Designing a minibinder for AmmeMemoRadiSam system protein A

The starting design is a 65-residue minibinder set against AmmeMemoRadiSam system protein A from unclassified Elusimicrobiota, or possibly one domain of it. All structures and binding effects here are computed, not measured, and may be mistaken.

Target: MRSPADRKRILDFVRAVLEDFLSAPDARGSRMAAGGRRPDILLDDNSPAPVFITLTANGRLRGCVGSLAPESDLLLTLAGTAIRSASRDRRFPPLLPGELAGTRIEVSILSPMEKAADASAIREKTHGVFLRRGGSSGLFLPQVWRQIRSKERFLEELCRSKAGLPPDAWRDPATEIFVFTVEKISE

Starting binder: EEDIIDEIRDKIKKNFGNFSFFSFVDPDKGKKVLTFEEFEEVVKPFNKKYGLSEEQIQDFFDIFF

Here is the predicted structure of the unmutated complex.
Amino acid sequence: MRSPADRKRILDFVRAVLEDFLSAPDARGSRMAAGGRRPDILLDDNSPAPVFITLTANGRLRGCVGSLAPESDLLLTLAGTAIRSASRDRRFPPLLPGELAGTRIEVSILSPMEKAADASAIREKTHGVFLRRGGSSGLFLPQVWRQIRSKERFLEELCRSKAGLPPDAWRDPATEIFVFTVEKISE
Amino acid sequence: EEDIIDEIRDKIKKNFGNFSFFSFVDPDKGKKVLTFEEFEEVVKPFNKKYGLSEEQIQDFFDIFF
């Protein structure tokens, strides 16, 4: 778990990245994401981790993008993910500069994924699950348990709706199952 | 709750045909997805029927897209 000080620094950093990105029209088409200029902030724990960044406006989803293959450190990972959440989520129009002040930021930091021997290792209401077979994969964050209470149904929907696999694919020994937890940091 | 997931899936299928997997980590890589606004229109009758919160609508959206 990140310290209270680092949790605030993370949120301030992500907001600063978005402010910088949106204030420079050329930056939206530039290579500033992930590897570009960023605010000068030092974390006590800058260890790389997979992240998701969720943007909401007026209590409604406005963007949500994740990075499962983190960069060299957490801040670099957050910067690239923040810009993608604001500008490259095809489910939403790009975030406009005028919208940012009314936008809330939530950062989800994922634990290292641990391979499960089988579905019995999945802890309902606690674990997110990453599942893959061949070239197909899917991921549910832990909040999906709010709507799917049965482990069997959870795995069926993960296969069907996210991985594009048969609903019973999670029973196949060739299917790899990984579990993880999430630390949420919200404004 | 789980029954509502099936109902929503059927409504998506009826209004938009088959839809496919969406990747959170590379949204440009997904095949066919709904915008959140399009999804809100799909669930509007269920919101009237079930009284869905914004969090619930987001949770259902995350299941499919």
């Amino acid at each position: 778990m990140r310290s209270p000080a680092d949790r605030k620094r993370i949120l301030d950093f992500v907001r600063a990245v978005l402010e910088d990105f949106l204030s420079a029209p050329d930056a939206r088409g530039s290579r500033m994401a992930a590897g570009g200029r960023r605010p000068d902030i030092l974390l006590d724990d800058n260890s790389p981790a997979p992240v998701f960044i969720t943007l909401t406006a007026n209590g409604r989803l406005r963007g949500c993008v994740g990075s499962l293959a983190p960069e060299s450190d957490l801040l670099l990972t957050l910067a690239g993910t923040a810009i993608r959440s604001a500008s490259r989520d095809r489910r939403f129009p790009p975030l406009l500069p005028g919208e940012l002040a009314g936008t809330r930021i939530e950062v989800s930091i994922l634990s290292p994924m641990e391979k499960a021997a089988d579905a019995s290792a999945i802890r309902e209401k606690t674990h997110g699950v990453f599942l893959r077979r061949g070239g197909s994969s899917g991921l549910f964050l832990p909040q999906v348990w709010r709507q799917i209470r049965s482990k069997e149904r959870f795995l069926e929907e993960l296969c069907r709706s996210k991985a594009g696999l048969p609903p019973d694919a999670w029973r196949d020994p060739a299917t790899e199952i990984f579990v993880f937890t999430v630390e949420k940091i919200s404004e | 709750e789980e029954d509502i997931i099936d109902e929503i899936r059927d409504k998506i299928k009826k209004n938009f045909g088959n839809f496919s997997f969406f990747s959170f980590v590379d949204p440009d890589k997904g095949k066919k997805v709904l915008t959140f606004e399009e999804f809100e229109e799909v669930v509007k009758p269920f919101n009237k029927k079930y009284g869905l919160s914004e969090e619930q609508i987001q949770d259902f959206f995350d299941i499919f897209f």

The binder's first helix lies by the target's Ile148 and Arg153, and a long loop runs past the target's Phe52, Gly66 and Arg91. Its second helix meets the target's Arg60 and Phe92, while its third reaches from Leu61 to Arg146 and Gln147. Every mutation is made in the binder, on the best design so far.

1. Q: Loop residue Phe24 rests on the target's Phe52 and shares a backbone hydrogen bond with its Gly66. Does F24W favour or disfavour binding? A: It is predicted to do neither, and is not kept. Tryptophan keeps Phe52 and reaches the target's Leu68, Phe130, Gly138 and Leu139, but the backbone bond goes. The added packing may merely offset that loss.

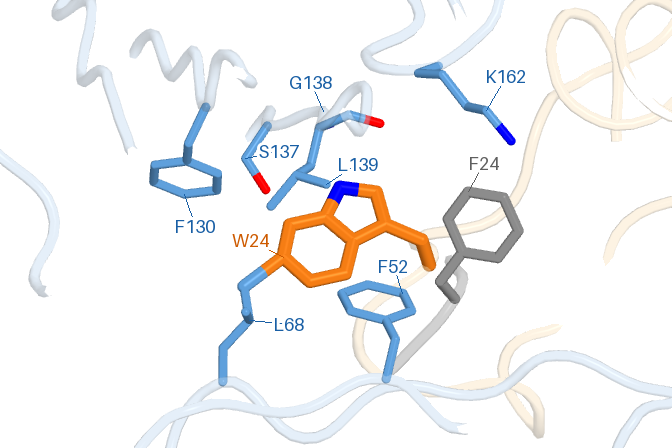
F24W, with the old side chain gray, the new one orange and target residues, including Phe52, Leu68 and Phe130, blue. These views use one predicted model apiece and draw its polar contacts as dashes; the text follows the consensus of the predictions, so the two can differ.

2. Q: In the third helix, Glu54 lies against the target's Arg60, while Asp59 forms a salt bridge with its Arg146 and a hydrogen bond with its Gln147. Is binding diminished by E54R+D59A? A: Yes, the prediction is weaker binding, with no reliable placement on the target. Arginine beside arginine may repel, and alanine cannot form a salt bridge. Either could be responsible.

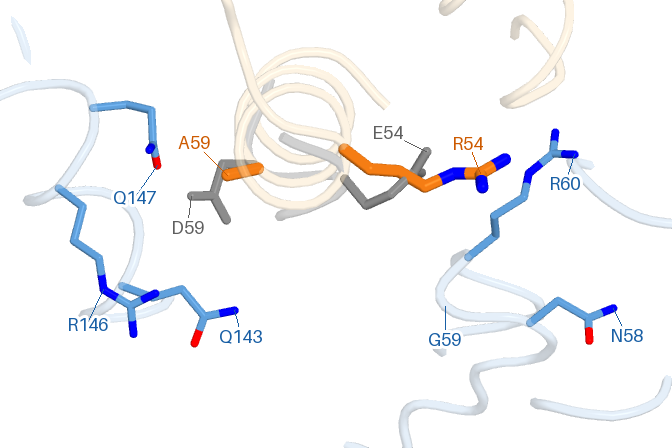
E54R+D59A near the target's Arg60, Arg146 and Gln147.

3. Q: Ile63, in the third helix, nestles against the target's Val144 and Ile148. Following I63K, how does the binder compare with the best design so far? A: It is predicted to bind far worse, and its position becomes uncertain. This hydrophobic patch probably tolerates a polar group poorly, since burying one costs its interactions with water.

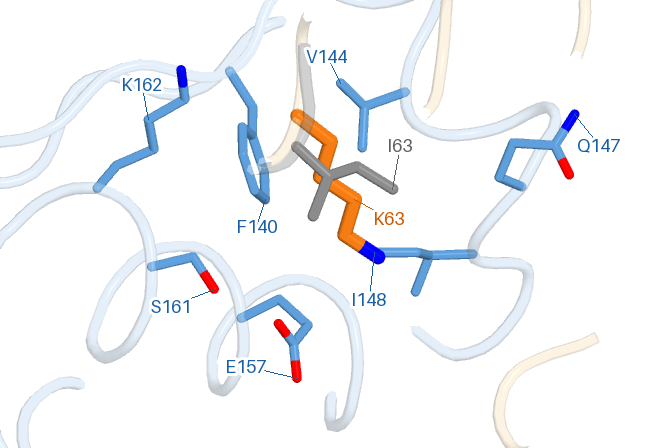
I63K laid onto the earlier pose, by the target's Phe140, Val144 and Ile148.

4. Q: Loop residue Leu34 grazes the target's Arg91. In the third helix, Glu55 pairs with the target's Arg146 and Gln58 leans on its Leu61. Does L34F+E55D+Q58M help or hurt? A: It disfavours predicted binding, and no dependable pose emerges. The shorter aspartate may struggle to reach Arg146, and methionine gives up a polar amide, but these effects cannot be separated from the new ring at 34.

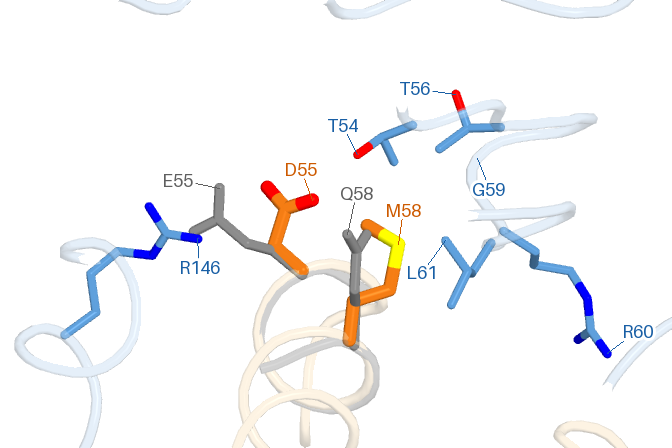
Q58M and E55D near the target's Gly59, Leu61 and Arg146.

5. Q: Leu34 only brushes the target's Arg91. Is binding diminished by L34V? A: No, modelled binding is enhanced, and this becomes the best design so far. Valine hardly touches Arg91 either, but the binder's neighbouring Val33 now packs against the target's Arg90 and Arg91. The binder's Glu2 and Pro27 each lose a backbone hydrogen bond, and its Asp6 no longer sits near the like-charged target Glu157. The benefit seems indirect, perhaps because a beta-branched residue reshapes the loop.

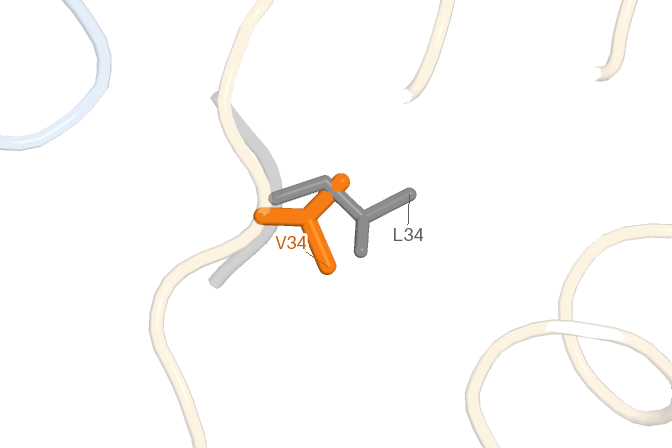
L34V, with no target residue close enough to draw.

6. Q: Glu40, in the second helix, pairs with the target's Arg60. In the third, Phe61 contacts the target's Leu61, Arg91 and Phe92, and Ile63 lies among its Phe140, Val144 and Ile148. How does E40D+F61I+I63Q compare? A: It is expected to bind far worse, and cannot be placed with confidence. A polar residue at 63 echoes design 3, although the shortened acid and the lost aromatic ring may also contribute.

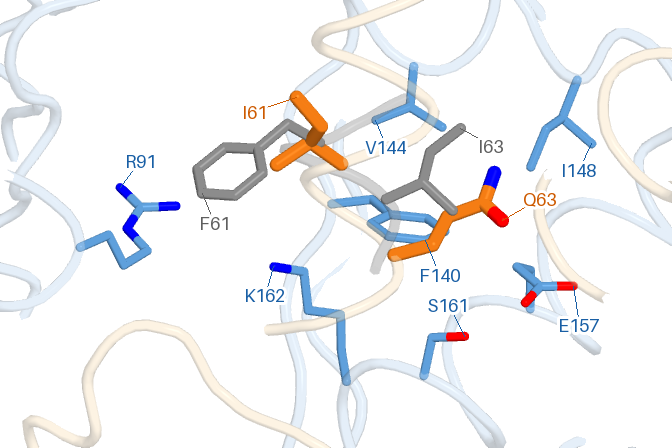
I63Q and F61I laid onto the earlier pose, near the target's Arg91, Val144 and Ile148.

7. Q: Gln56, in the third helix, scarcely meets the target's Gln147. Does Q56R favour or disfavour binding? A: It favours predicted binding and is carried forward. Arginine lies against Gln147 and hydrogen-bonds to it, probably because its longer side chain spans a gap that glutamine does not.

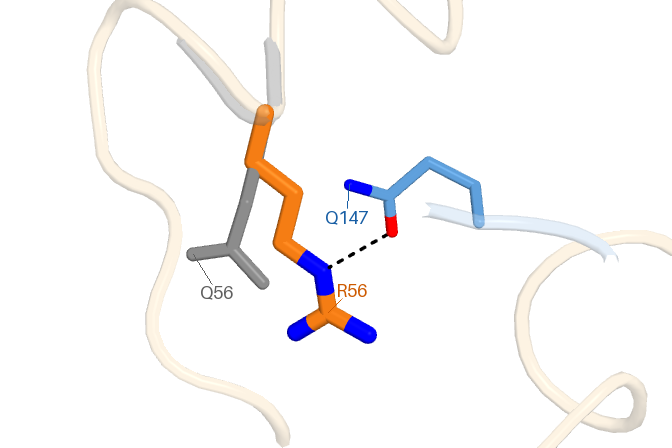
Q56R beside the target's Gln147.

8. Q: Phe24 by now has no stable partner. Phe36, in the second helix, rests on the target's Leu61 and Phe92 and bonds backbone to backbone with its Arg91, while Arg56 holds the target's Gln147. Is binding diminished by F24A+F36Y+R56A? A: No, computed binding is enhanced, and all three mutations are kept. Ala24 restores the backbone bond to the target's Gly66, and Tyr36 retains the old ring's contacts. The binder's Phe22 settles on the target's Asp89 and Arg91, and its Val25 on Phe52. Ala56 nearly lets go of Gln147, so the arginine's bond is dispensable in this setting. A better-seated loop may compensate, though no single mutation can be credited.

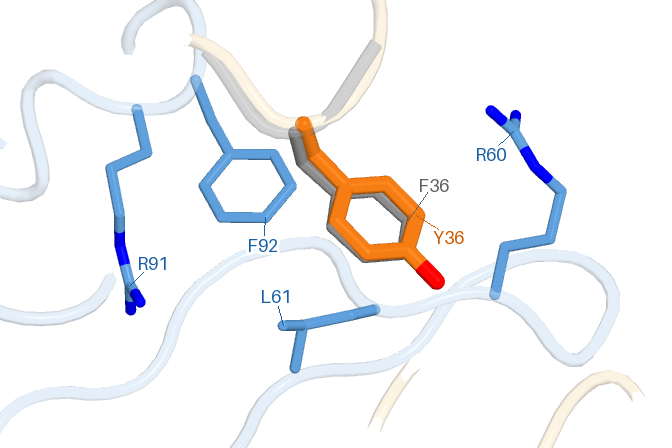
F36Y among the target's Arg60, Leu61, Arg91 and Phe92.

9. Q: Asp6, in the first helix, pairs with the target's Arg153, loop residue Thr35 touches its Arg91, and Asp59 engages its Arg146 and Gln147. How does D6Q+T35R+D59Q compare? A: It is predicted to bind worse. Gln6 has no lasting contact, and Arg35 only skims the target from Arg90 to Pro93. Gln59 still hydrogen-bonds to Gln147 but cannot form the salt bridge. Removing acids and adding a base probably suits this arginine-rich surface poorly.

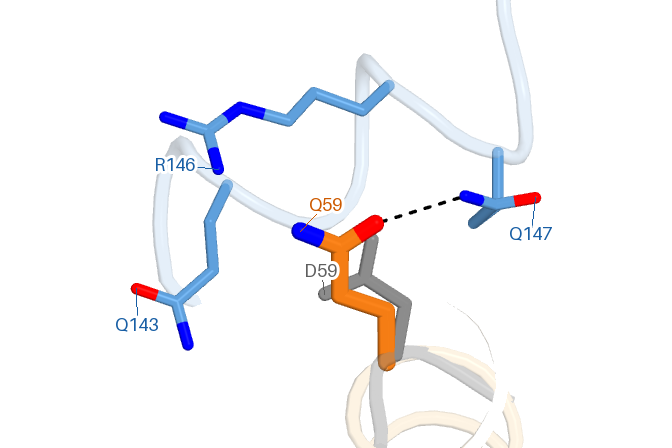
D59Q by the target's Gln143, Arg146 and Gln147.

10. Q: Glu1, at the binder's tip, has no regular partner. Gln58 hydrogen-bonds to the backbone of the target's Gly59 and leans on its Leu61. Does E1Y+Q58E help or hurt? A: It disfavours modelled binding. Tyr1 just brushes the target's Gln147 and Arg149, and Glu58 trades the Gly59 bond for one to Leu61's backbone. A carboxylate cannot donate a hydrogen bond as an amide can, which may matter, but the tyrosine's share is unknown.

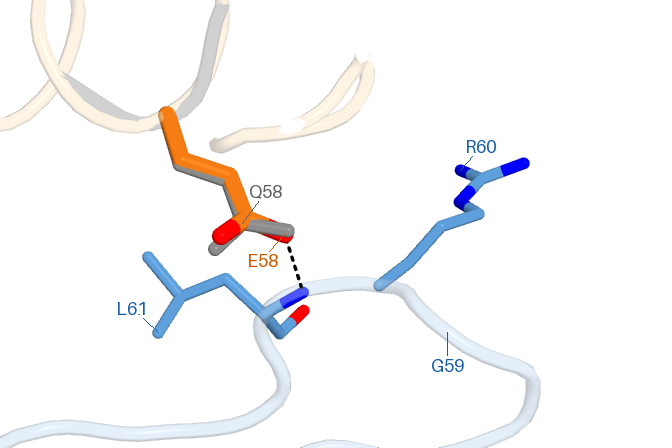
Q58E next to the target's Gly59, Arg60 and Leu61.

11. Q: Asp59 has its salt bridge to the target's Arg146 and its hydrogen bond to Gln147. Is binding diminished by D59Y? A: Yes, predicted binding is greatly diminished. Tyrosine lies against the target's Gln143, Arg146 and Gln147 and hydrogen-bonds to Arg146, but both original bonds vanish, and the binder's Glu55 stops packing against Arg146. This lone mutation suggests that a broader contact cannot replace a small, well-placed acid.

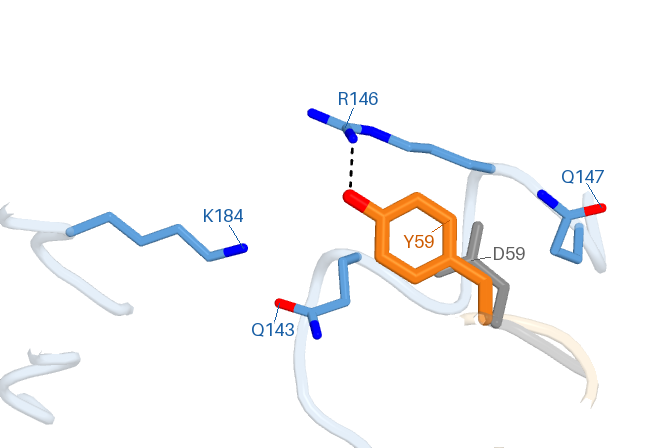
D59Y against the target's Gln143, Arg146 and Gln147.

12. Q: Glu54 lies on the target's Arg60, and Gln58 touches its Gly59 backbone and Leu61. How does E54Q+Q58N compare? A: It is predicted to bind better and becomes the best design so far. Gln54 rests on both Gly59 and Arg60, while Asn58 hydrogen-bonds to the backbones of both Gly59 and Leu61. The binder's Tyr36 also reaches Arg60, and its Glu2 regains a backbone bond to the target's Arg153. The shorter amide plausibly fits this strand edge well, though neither mutation is tested alone.

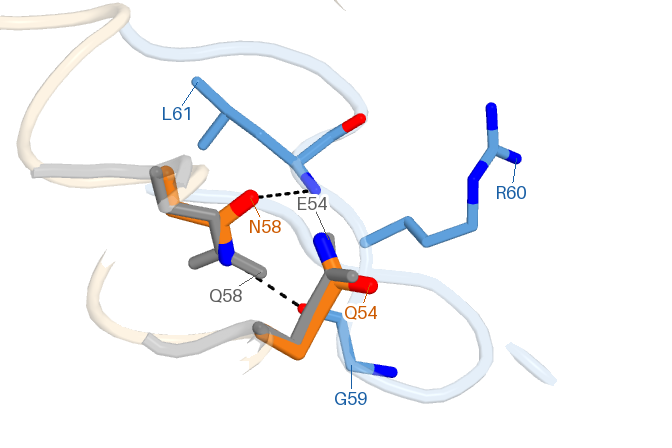
Q58N and E54Q along the target's Gly59, Arg60 and Leu61.

13. Q: In the long loop, Phe22 covers the target's Asp89 and Arg91, and Asp28 grazes its Arg88 and Arg90. Asp59 still holds the target's Arg146 and Gln147. Does F22N+D28K+D59L favour or disfavour binding? A: It disfavours computed binding. Asn22 shifts to faint contact around the target's Lys162, Lys28 finds no steady partner, and the binder's Ala24 loses its backbone bond. Leu59 packs without polar bonds. Given design 11, the missing acid at 59 is a likely contributor.

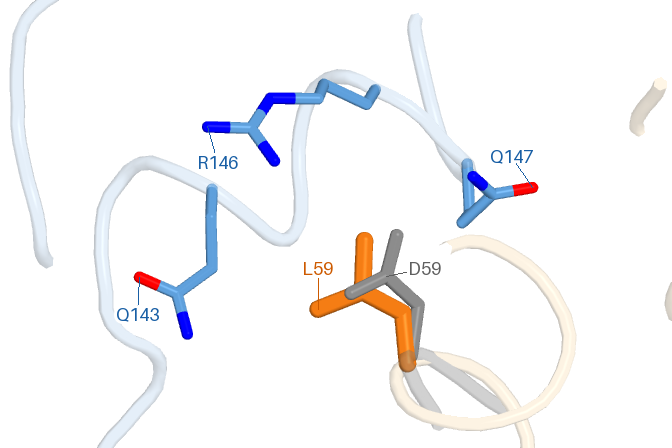
D59L beside the target's Gln143, Arg146 and Gln147.

14. Q: The terminal Phe65 lightly touches the target's Arg91 and Lys162. Is binding diminished by F65T? A: No, it is predicted to stay about the same, and the mutation is not kept. Threonine hydrogen-bonds to Arg91, while the binder's Glu2 loses its bonds to the backbone of the target's Arg149 and Ser150. The changes may cancel.

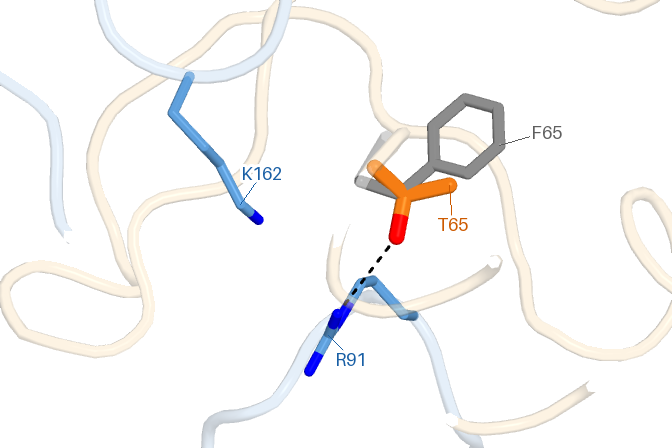
F65T near the target's Arg91 and Lys162.

15. Q: Glu1 lacks a steady partner, and Phe22 lies on the target's Asp89 and Arg91. How does E1S+F22N compare? A: It is expected to bind comparably and is not adopted. Ser1 grazes the target's Gln147, and Asn22 makes no stable contact. The binder's Ala24 loses its backbone bond, while its Tyr36 gains a hydrogen bond to the backbone of the target's Leu61. Phe22 appears dispensable, which points toward the other mutations in design 13.

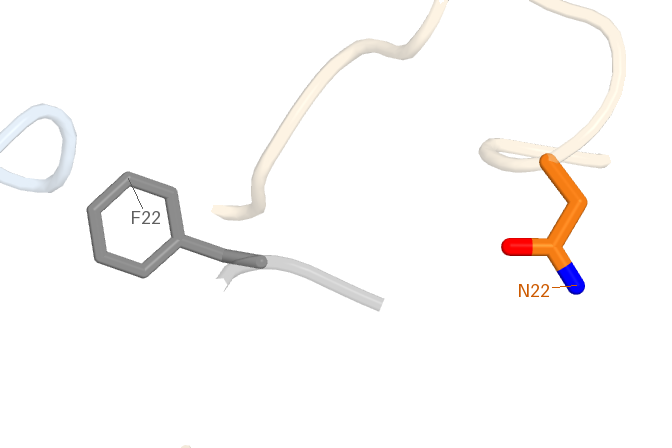
F22N, with the old binder laid onto the new pose and no target residue close enough to draw.

The best overall is design 12, which differs from the start by F24A+L34V+F36Y+E54Q+Q56A+Q58N. It is predicted to bind far better than the starting design, with a confidently modelled interface.

Final binder: EEDIIDEIRDKIKKNFGNFSFFSAVDPDKGKKVVTYEEFEEVVKPFNKKYGLSQEAINDFFDIFF

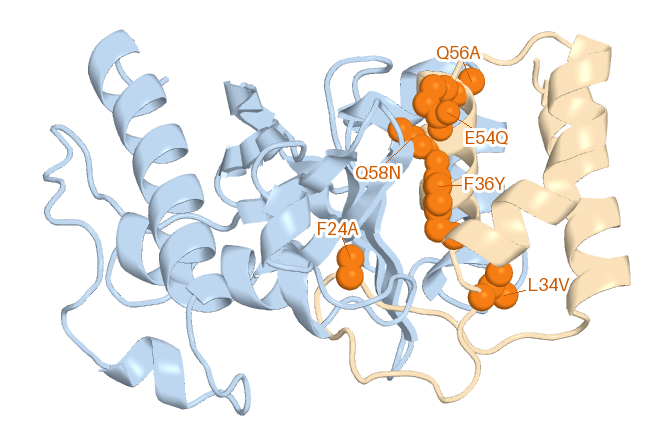
The final complex, with the target pale blue, the binder pale orange and side chains that differ from the start as orange spheres.

So what does this target want? Most clearly, the predictions favour hydrophobic isoleucine at binder position 63, against the target's Phe140, Val144 and Ile148, and aspartate at 59, facing its Arg146 and Gln147. On evidence from combined mutations, they also favour aromatic rings at 36 and 61 by the target's Leu61 and Phe92, neutral amides at 54 and 58, and acids at 6, 40 and 55 opposite the target's Arg153, Arg60 and Arg146. In the loop, valine is favoured at 34 and alanine suffices at 24. Arginine at 56 helps predicted binding but is not required, and positions 1, 22 and 65 appear tolerant.

The predictions argue against a polar residue at 63, against losing the acid at 59 and, less firmly, against adding positive charge near the target's arginines. Extra contacts alone, as with Trp24 and Tyr59, bring no predicted gain.